# Side-chain preferences of a minibinder at a tryptophan site

A tryptophan lies among leucines, phenylalanines and acidic residues on a largely helical surface of the target, a LAGLIDADG homing endonuclease domain-containing protein from a Candidatus Bathyarchaeota archaeon. An 87-residue minibinder is modelled against this surface. All structures and shifts in binding described here come from calculation, not experiment.

Target sequence: MDANESEMLGILFGDGSMSRRHGSFQICITGHKFDDSEYLIGRVRPMFEELFQTSFKVLLVKDESTMILYAYSKRVALILHEWGMPLAERNCPI

Starting binder: MEFETDSGERYEVLEVLNARIYREGDYNVVHVILRIRRGDREEVVELKIYANKRGVRPEQVRGDDPIEPVYAFKLVMLVLRHKLRNQ

Structure prediction before any mutation:
């Protein structure tokens, strides 16, 4: 537990971000598709699903090296933002 | 919100007096001030967790008695989990 929690917090603040778009609040963890995918899907996703009590989805962008774990939760995003975690405004619907 | 150490010492978070997350250099910092019960004594402690992709580093900024870094980290995580769970 403690090692997992330490790892989780480091990942959240190292590779995590939050954004807002049309009232939707998205929490993302960005990783490298070819180096990190097994780790992100198999270990990191379950850890964050347990912590945030919400489902995380996986985006594998076919023409990019980037993959993203993401969840939609206004509650979690606003709680973390209340503490001071940045919340970006996604201002372009296009 | 509480835990017991391997040696049987009990830590309980009685009140969250302050909690913030901010950036400092290459780190994000989780910074809390807590009223805790440690054994049969209450005290106020100030803790920081410096975090980035390479790992975390707990620090006790203030407190009457030293808290081992692993337990400082556990205290902060209890507070975070509680806040996220809404009780």
């Amino acid at each position: 537990m403690d090692a997992n929690e330490s790892e989780m917090l480091g990942i959240l603040f190292g590779d995590g971000s939050m954004s807002r778009r049309h009232g939707s609040f998205q929490i993302c963890i960005t990783g490298h598709k070819f180096d990190d995918s097994e780790y992100l899907i198999g270990r990191v996703r379950p850890m964050f699903e347990e912590l945030f009590q919400t489902s995380f989805k996986v985006l594998l962008v076919k023409d990019e090296s980037t993959m993203i774990l993401y969840a939609y939760s206004k509650r979690v995003a606003l709680i973390l933002h209340e503490w001071g975690m940045p919340l970006a405004e996604r201002n372009c619907p296009i | 919100m509480e835990f017991e150490t391997d040696s049987g010492e009990r830590y309980e978070v009685l009140e969250v007096l302050n909690a913030r997350i901010y950036r400092e250099g290459d780190y994000n910092v989780v910074h809390v001030i807590l009223r805790i019960r440690r054994g049969d004594r209450e005290e106020v402690v100030e803790l920081k967790i410096y975090a980035n992709k390479r790992g975390v580093r707990p620090e006790q900024v203030r407190g009457d008695d030293p808290i081992e870094p692993v337990y400082a980290f556990k205290l902060v995580m209890l507070v975070l989990r509680h806040k996220l769970r809404n009780q």

The binder's strands initially meet target Trp83 and Phe13, while its helix runs from target Glu5 and Leu9 toward Leu51 and Ile79. Each round mutates the working design, the best binder so far, and is compared with it. Residues belong to the binder unless assigned to the target.

## 1. Arg20Lys + Ile49Leu

In the strands, Arg20 grazes target Trp83 and Ile49 rests on target Leu9. Predicted binding is weaker after these mutations. No reliable pose emerges to explain the cost of such conservative changes.

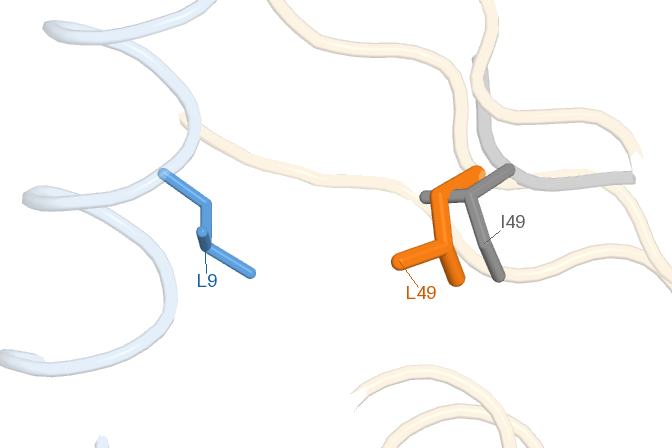
Ile49Leu beside target Leu9, with the old side chain gray, the new one orange and the target blue. Only one of the repeated predictions is pictured each time, with dashes for its possible hydrogen bonds; some don't hold up in repeat predictions, and the text doesn't count them.

## 2. Ile49Arg + Met77Phe

Ile49 and helical Met77 both contact target Leu9, and Met77 also meets target Glu5. The calculation strongly disfavors the pair and leaves the pose uncertain. Either charge or a rigid ring may fit poorly beside that leucine.

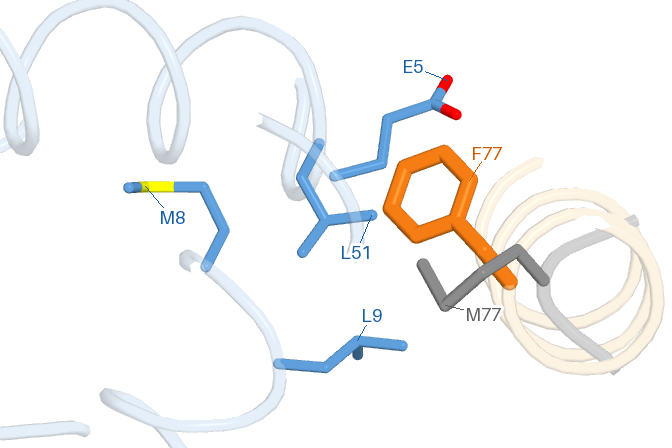
Met77Phe with target Glu5, Met8, Leu9 and Leu51.

## 3. Asn52Thr + Leu84Gln

Strand residue Asn52 skims target Gly10 and Gly14, while helical Leu84 nestles among target Leu51, Phe52, Ile79 and Leu80. This variant is disfavored. Its placement is unresolved, but a polar amide plausibly suits that hydrophobic cluster less than leucine does.

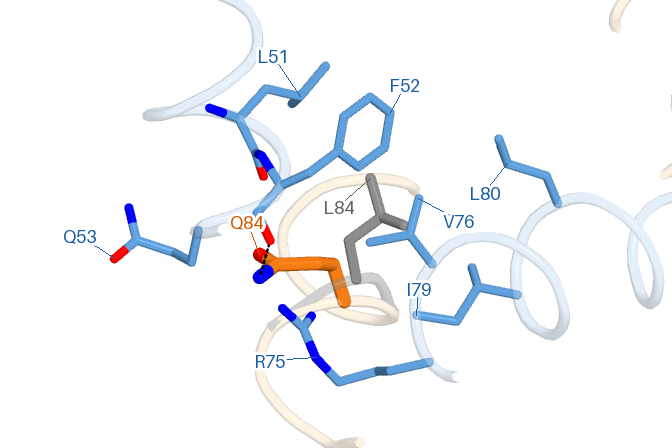
Leu84Gln among target Leu51, Phe52, Ile79 and Leu80.

## 4. Arg20Glu + Asn28Glu + Phe73Leu

Arg20 brushes target Trp83, strand residue Asn28 touches target Phe13 and hydrogen-bonds to its backbone, and helical Phe73 covers target Glu5, Ser6 and Leu9. Predicted binding is essentially unchanged, so the mutations are dropped. Glu28 loses the hydrogen bond and Leu73 reaches only target Ser6. A new contact between Ile21 and target Met85 may partly compensate.

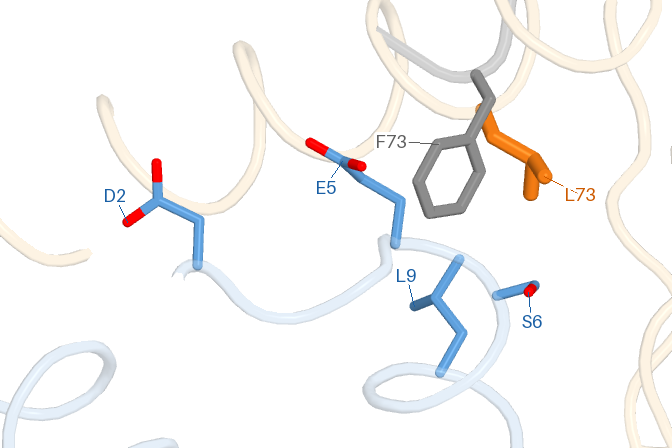
Phe73Leu with target Glu5, Ser6 and Leu9.

## 5. Ala19Phe + Leu80Tyr

Ala19 on a strand and Leu80 on the helix both lie against target Trp83. With rings at both positions, predicted binding is much weaker. There is no dependable pose, though crowding around the tryptophan is a reasonable inference.

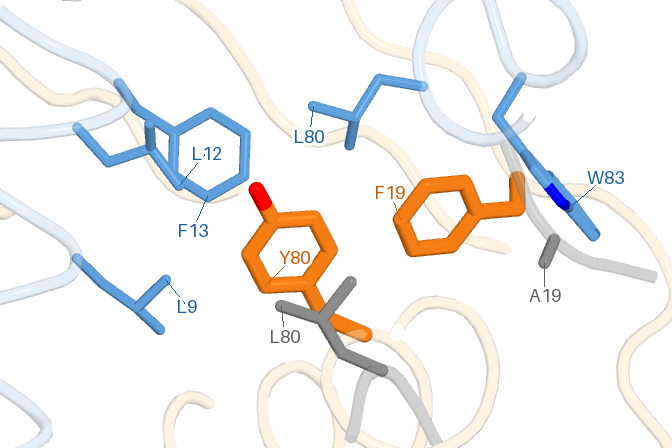
Ala19Phe + Leu80Tyr near target Leu9, Phe13 and Trp83.

## 6. Ala51Phe

The methyl group of strand residue Ala51 touches target Phe13. The calculation disfavors the mutation. It cannot place the variant confidently, and the space may simply be too small for another ring.

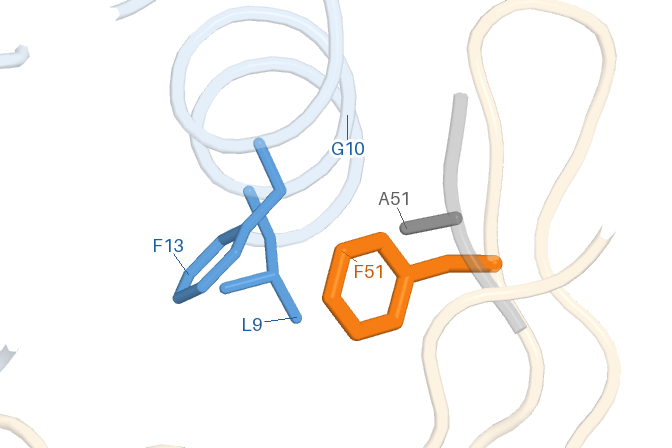
Ala51Phe with target Leu9, Gly10 and Phe13.

## 7. Asn28Ala + Val30Ile + Phe73Leu

Asn28 hydrogen-bonds to target Phe13, its strand neighbor Val30 contacts target Phe13 and Trp83, and Phe73 spans target Glu5, Ser6 and Leu9. Predicted binding is stronger, and this becomes the working design. Ala28 still touches target Phe13 without the hydrogen bond, Ile30 keeps both aromatic partners, and Leu73 loses target Leu9. Isoleucine may fill the space by the rings better, although its effect is not isolated.

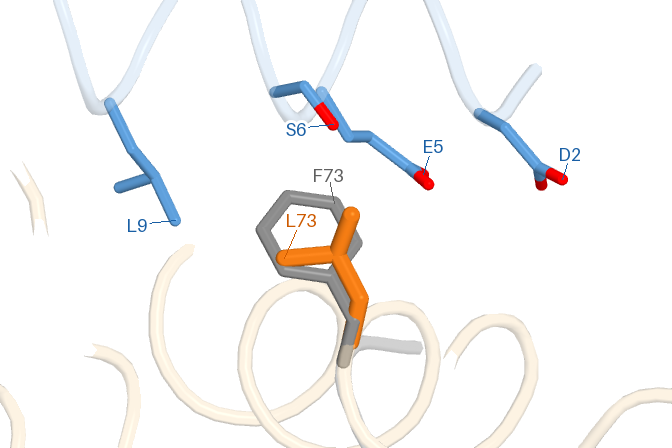
Phe73Leu beside target Asp2, Glu5, Ser6 and Leu9.

## 8. Val56Thr + Leu80Glu

Strand residue Val56 sits against target Ser6 and Leu9, and Leu80 against target Trp83. The pair is heavily disfavored, with no trustworthy pose. Both mutations put polar groups at hydrophobic contacts, where shedding water is probably costly.

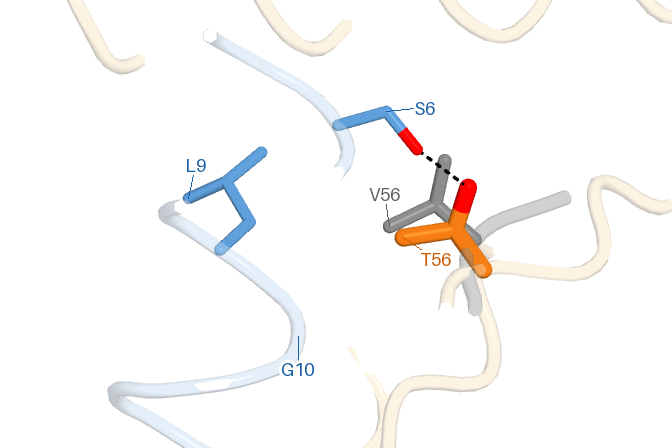
Val56Thr with target Ser6, Leu9 and Gly10.

## 9. Leu80Phe + Leu84Lys + Gln87His

Leu80 meets target Trp83, Leu84 occupies the hydrophobic cluster, and terminal Gln87 touches target Ile79. Predicted binding weakens sharply. The new contacts are uncertain, but burying a lysine is a likely liability.

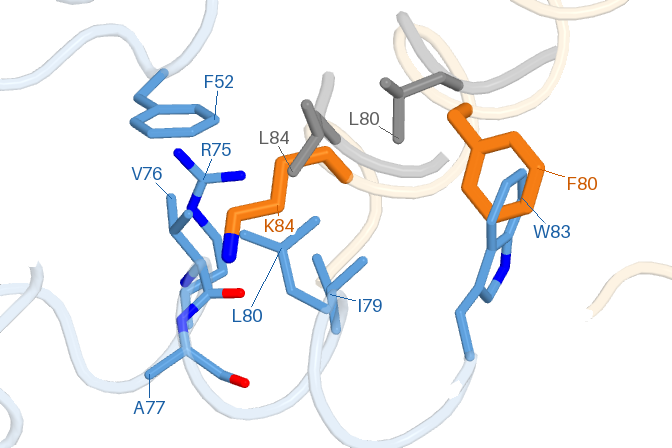
Leu80Phe + Leu84Lys, laid onto the earlier design's pose, with target Phe52, Val76, Ile79 and Trp83.

## 10. Gln87Asn

Gln87 leans on target Ile79 from the end of the chain. The calculation shows no real preference, and glutamine stays. Asparagine makes the same contact, suggesting that the amide's reach matters little.

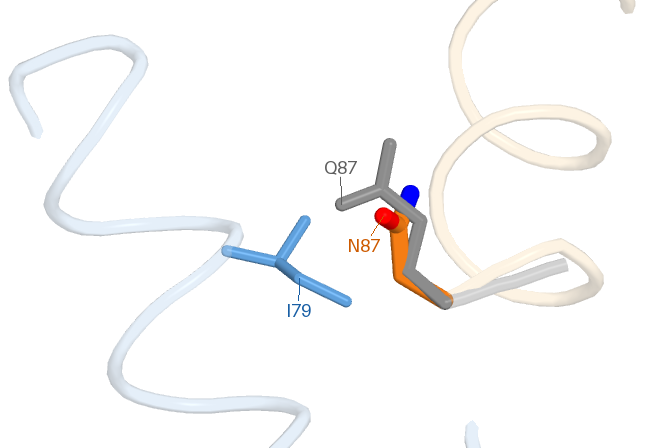
Gln87Asn beside target Ile79.

## 11. Ile21Leu + Arg85Glu + Gln87Leu

Strand residue Ile21 contacts target Phe13, Trp83 and Gly84, helical Arg85 forms a salt bridge with target Glu50, and Gln87 meets target Ile79. The combination is disfavored. Leu21 keeps its contacts and adds target Met85, while Leu87 shifts to target Arg75. Glu85 loses both the bridge and a hydrogen bond to target Glu50, making charge reversal the likeliest cause.

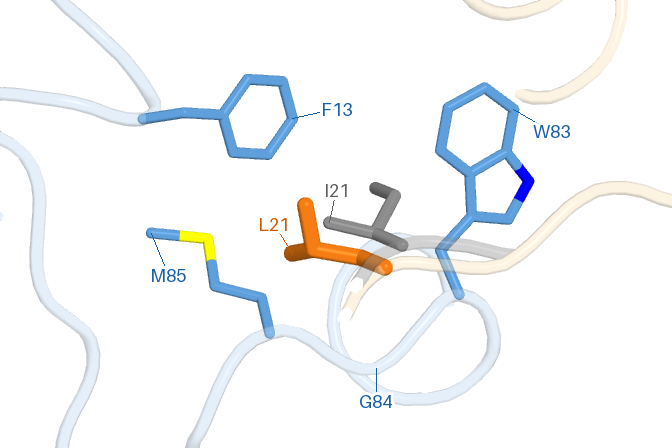
Ile21Leu with target Phe13, Trp83, Gly84 and Met85.

## 12. Arg20Tyr + Arg81Tyr + Arg85Val

Arg20 lies at the edge of target Trp83, while helical Arg81 and Arg85 pair with target Glu5 and Glu50, respectively. Predicted binding is far weaker. No pose is convincing, but removing positive charge opposite those glutamates could account for the loss.

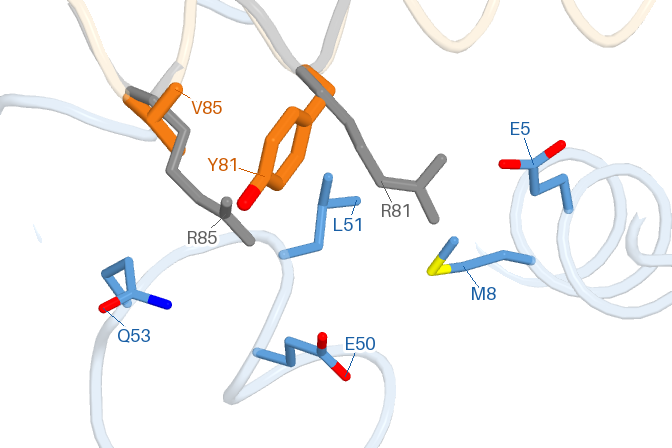
Arg81Tyr + Arg85Val with target Glu5, Glu50, Leu51 and Gln53.

## 13. Arg23Leu + Ala51Glu + Arg81Phe

Strand residue Arg23 has no lasting target contact, Ala51 now just reaches target Leu9, and Arg81 bridges to target Glu5. The calculation strongly disfavors this set without settling on a pose. Losing the bridge may contribute, as may a larger side chain at position 51.

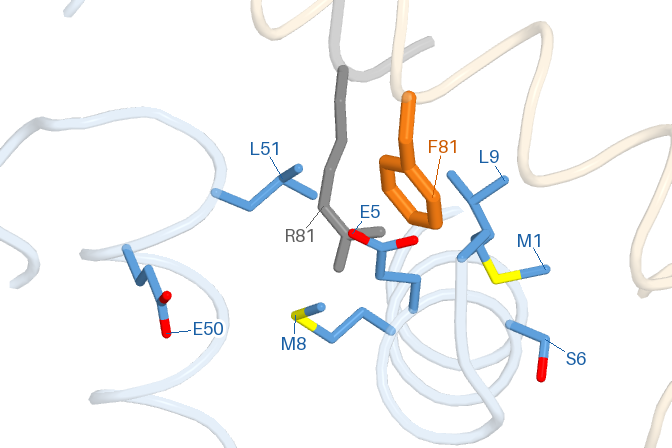
Arg81Phe with target Glu5, Met8, Glu50 and Leu51.

## 14. Asn18Asp + Leu78Asp + Leu80Val

Neither strand residue Asn18 nor helical Leu78 steadily touches the target, whereas Leu80 contacts target Trp83. Weaker binding is predicted. Both aspartates stay off the interface and Val80 retains the tryptophan, but Ile30 trades it for target Leu9. Looser packing or a helix destabilized by aspartate could be responsible.

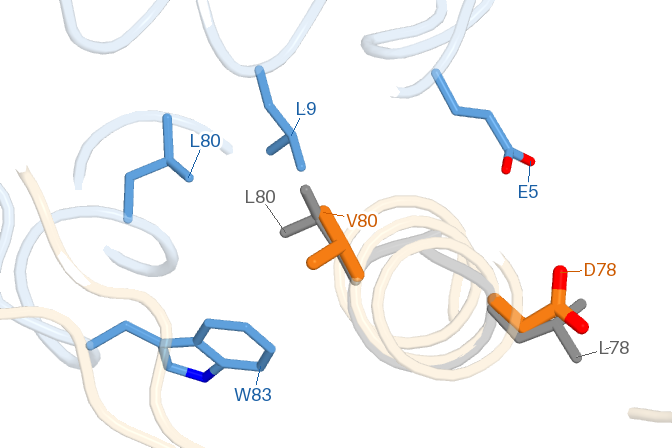
Leu78Asp + Leu80Val with target Glu5, Leu9, Leu80 and Trp83.

## 15. Leu14Val + Leu80Phe

Leu14 lies on a strand outside the interface, and Leu80 adjoins target Trp83. These mutations are disfavored. Phe80 reaches target Leu9, Leu80 and Trp83, yet Ile21 loses target Gly84 and Leu73 loses target Ser6. The ring may gain contacts by displacing others, though Leu14Val could also matter.

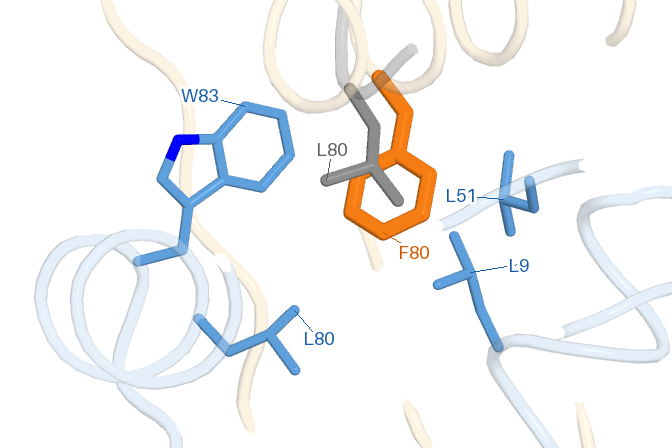
Leu80Phe among target Leu9, Leu51, Leu80 and Trp83.

## 16. Ala19Ser + Pro58Ala

Ala19 touches target Trp83, while strand residue Pro58 has no consistent target partner. The calculation favors the pair, and both enter the working design. Ser19 keeps the contact and adds a hydrogen bond to the tryptophan, although Val79 loosens from it and Lys83 loses its bridge to target Glu82. The small hydroxyl may explain the gain, but removing proline could also help the strand.

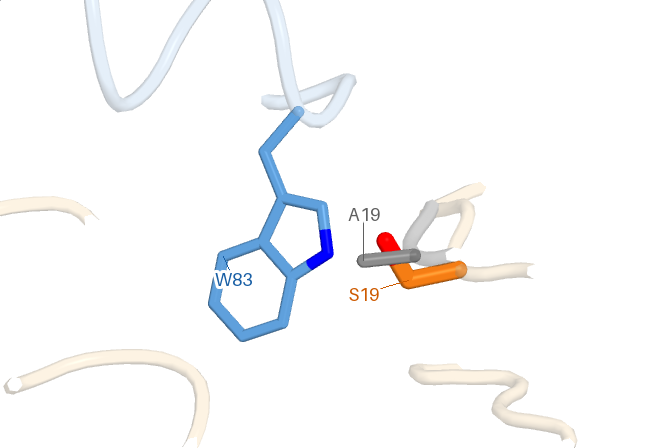
Ala19Ser beside target Trp83.

## 17. Val79Leu + Leu84Ile

Helical Val79 only grazes target Trp83, and Leu84 contacts target Leu51, Phe52, Val76 and Ile79. Predicted binding is weaker. Leu79 now lies against the tryptophan, but Ile84 loses target Val76, suggesting that the cluster selects for shape as well as hydrophobicity.

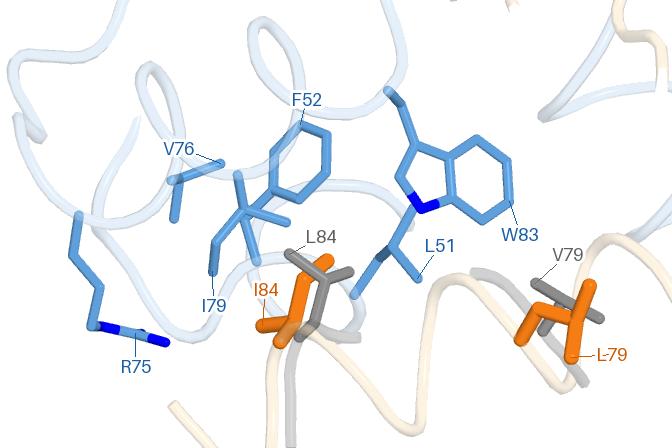
Val79Leu + Leu84Ile with target Leu51, Phe52, Val76, Ile79 and Trp83.

## 18. Leu73Phe

Leu73, carried from round 7, now touches only target Ser6. Restoring phenylalanine makes predicted binding much stronger, and the mutation is kept. The ring covers target Glu5, Ser6 and Leu9, while Ala51, Val56 and Val76 gain contacts with target Phe13, Gly10 and Leu9, respectively. Its broad face probably seats the binder better, so round 7 may have gained despite Phe73Leu.

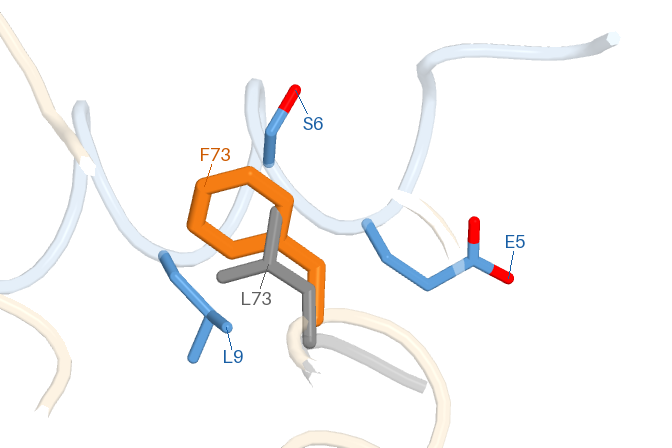
Leu73Phe with target Glu5, Ser6 and Leu9.

## The resulting design and the site's preferences

The best design overall comes from round 18. It carries Ala19Ser + Asn28Ala + Val30Ile + Pro58Ala, and its predicted binding is far stronger than at the start, with a confidently modelled interface.

Final binder: MEFETDSGERYEVLEVLNSRIYREGDYAVIHVILRIRRGDREEVVELKIYANKRGVRAEQVRGDDPIEPVYAFKLVMLVLRHKLRNQ

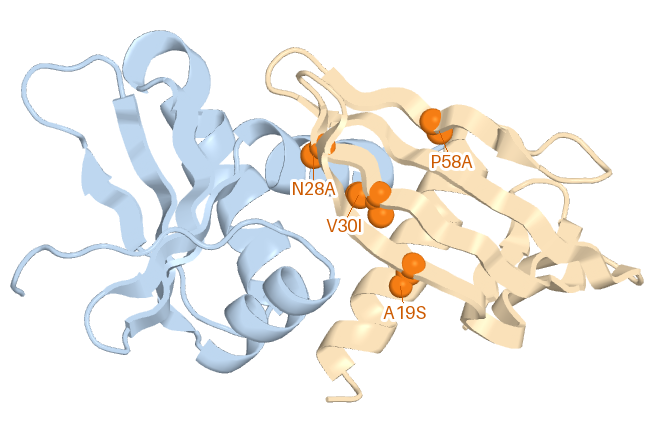
The final complex, with the target pale blue, the binder pale orange and side chains that differ from the start as orange spheres.

The predictions favor small or aliphatic side chains around target Trp83 and Phe13: Ile21, Ile30, Ala51 and Leu80, with Ser19 and the Ile21 backbone hydrogen-bonding to the tryptophan. They favor an aromatic Phe73 over target Glu5, Ser6 and Leu9, alongside Val56 and Met77, and Leu84 in the cluster around target Phe52. Positive charges complement the acidic rim, where Lys53, Lys74 and Arg81 pair with target Asp15, Glu5 and Glu50, respectively.

The calculation disfavors variants with bulk at positions 19 or 51, charge at hydrophobic contacts, replacements for Leu80 or Leu84, or loss of Arg81 or Arg85. Most of these preferences rest on combined mutations, and the most direct are those for Phe73 over leucine and Ala51 over phenylalanine.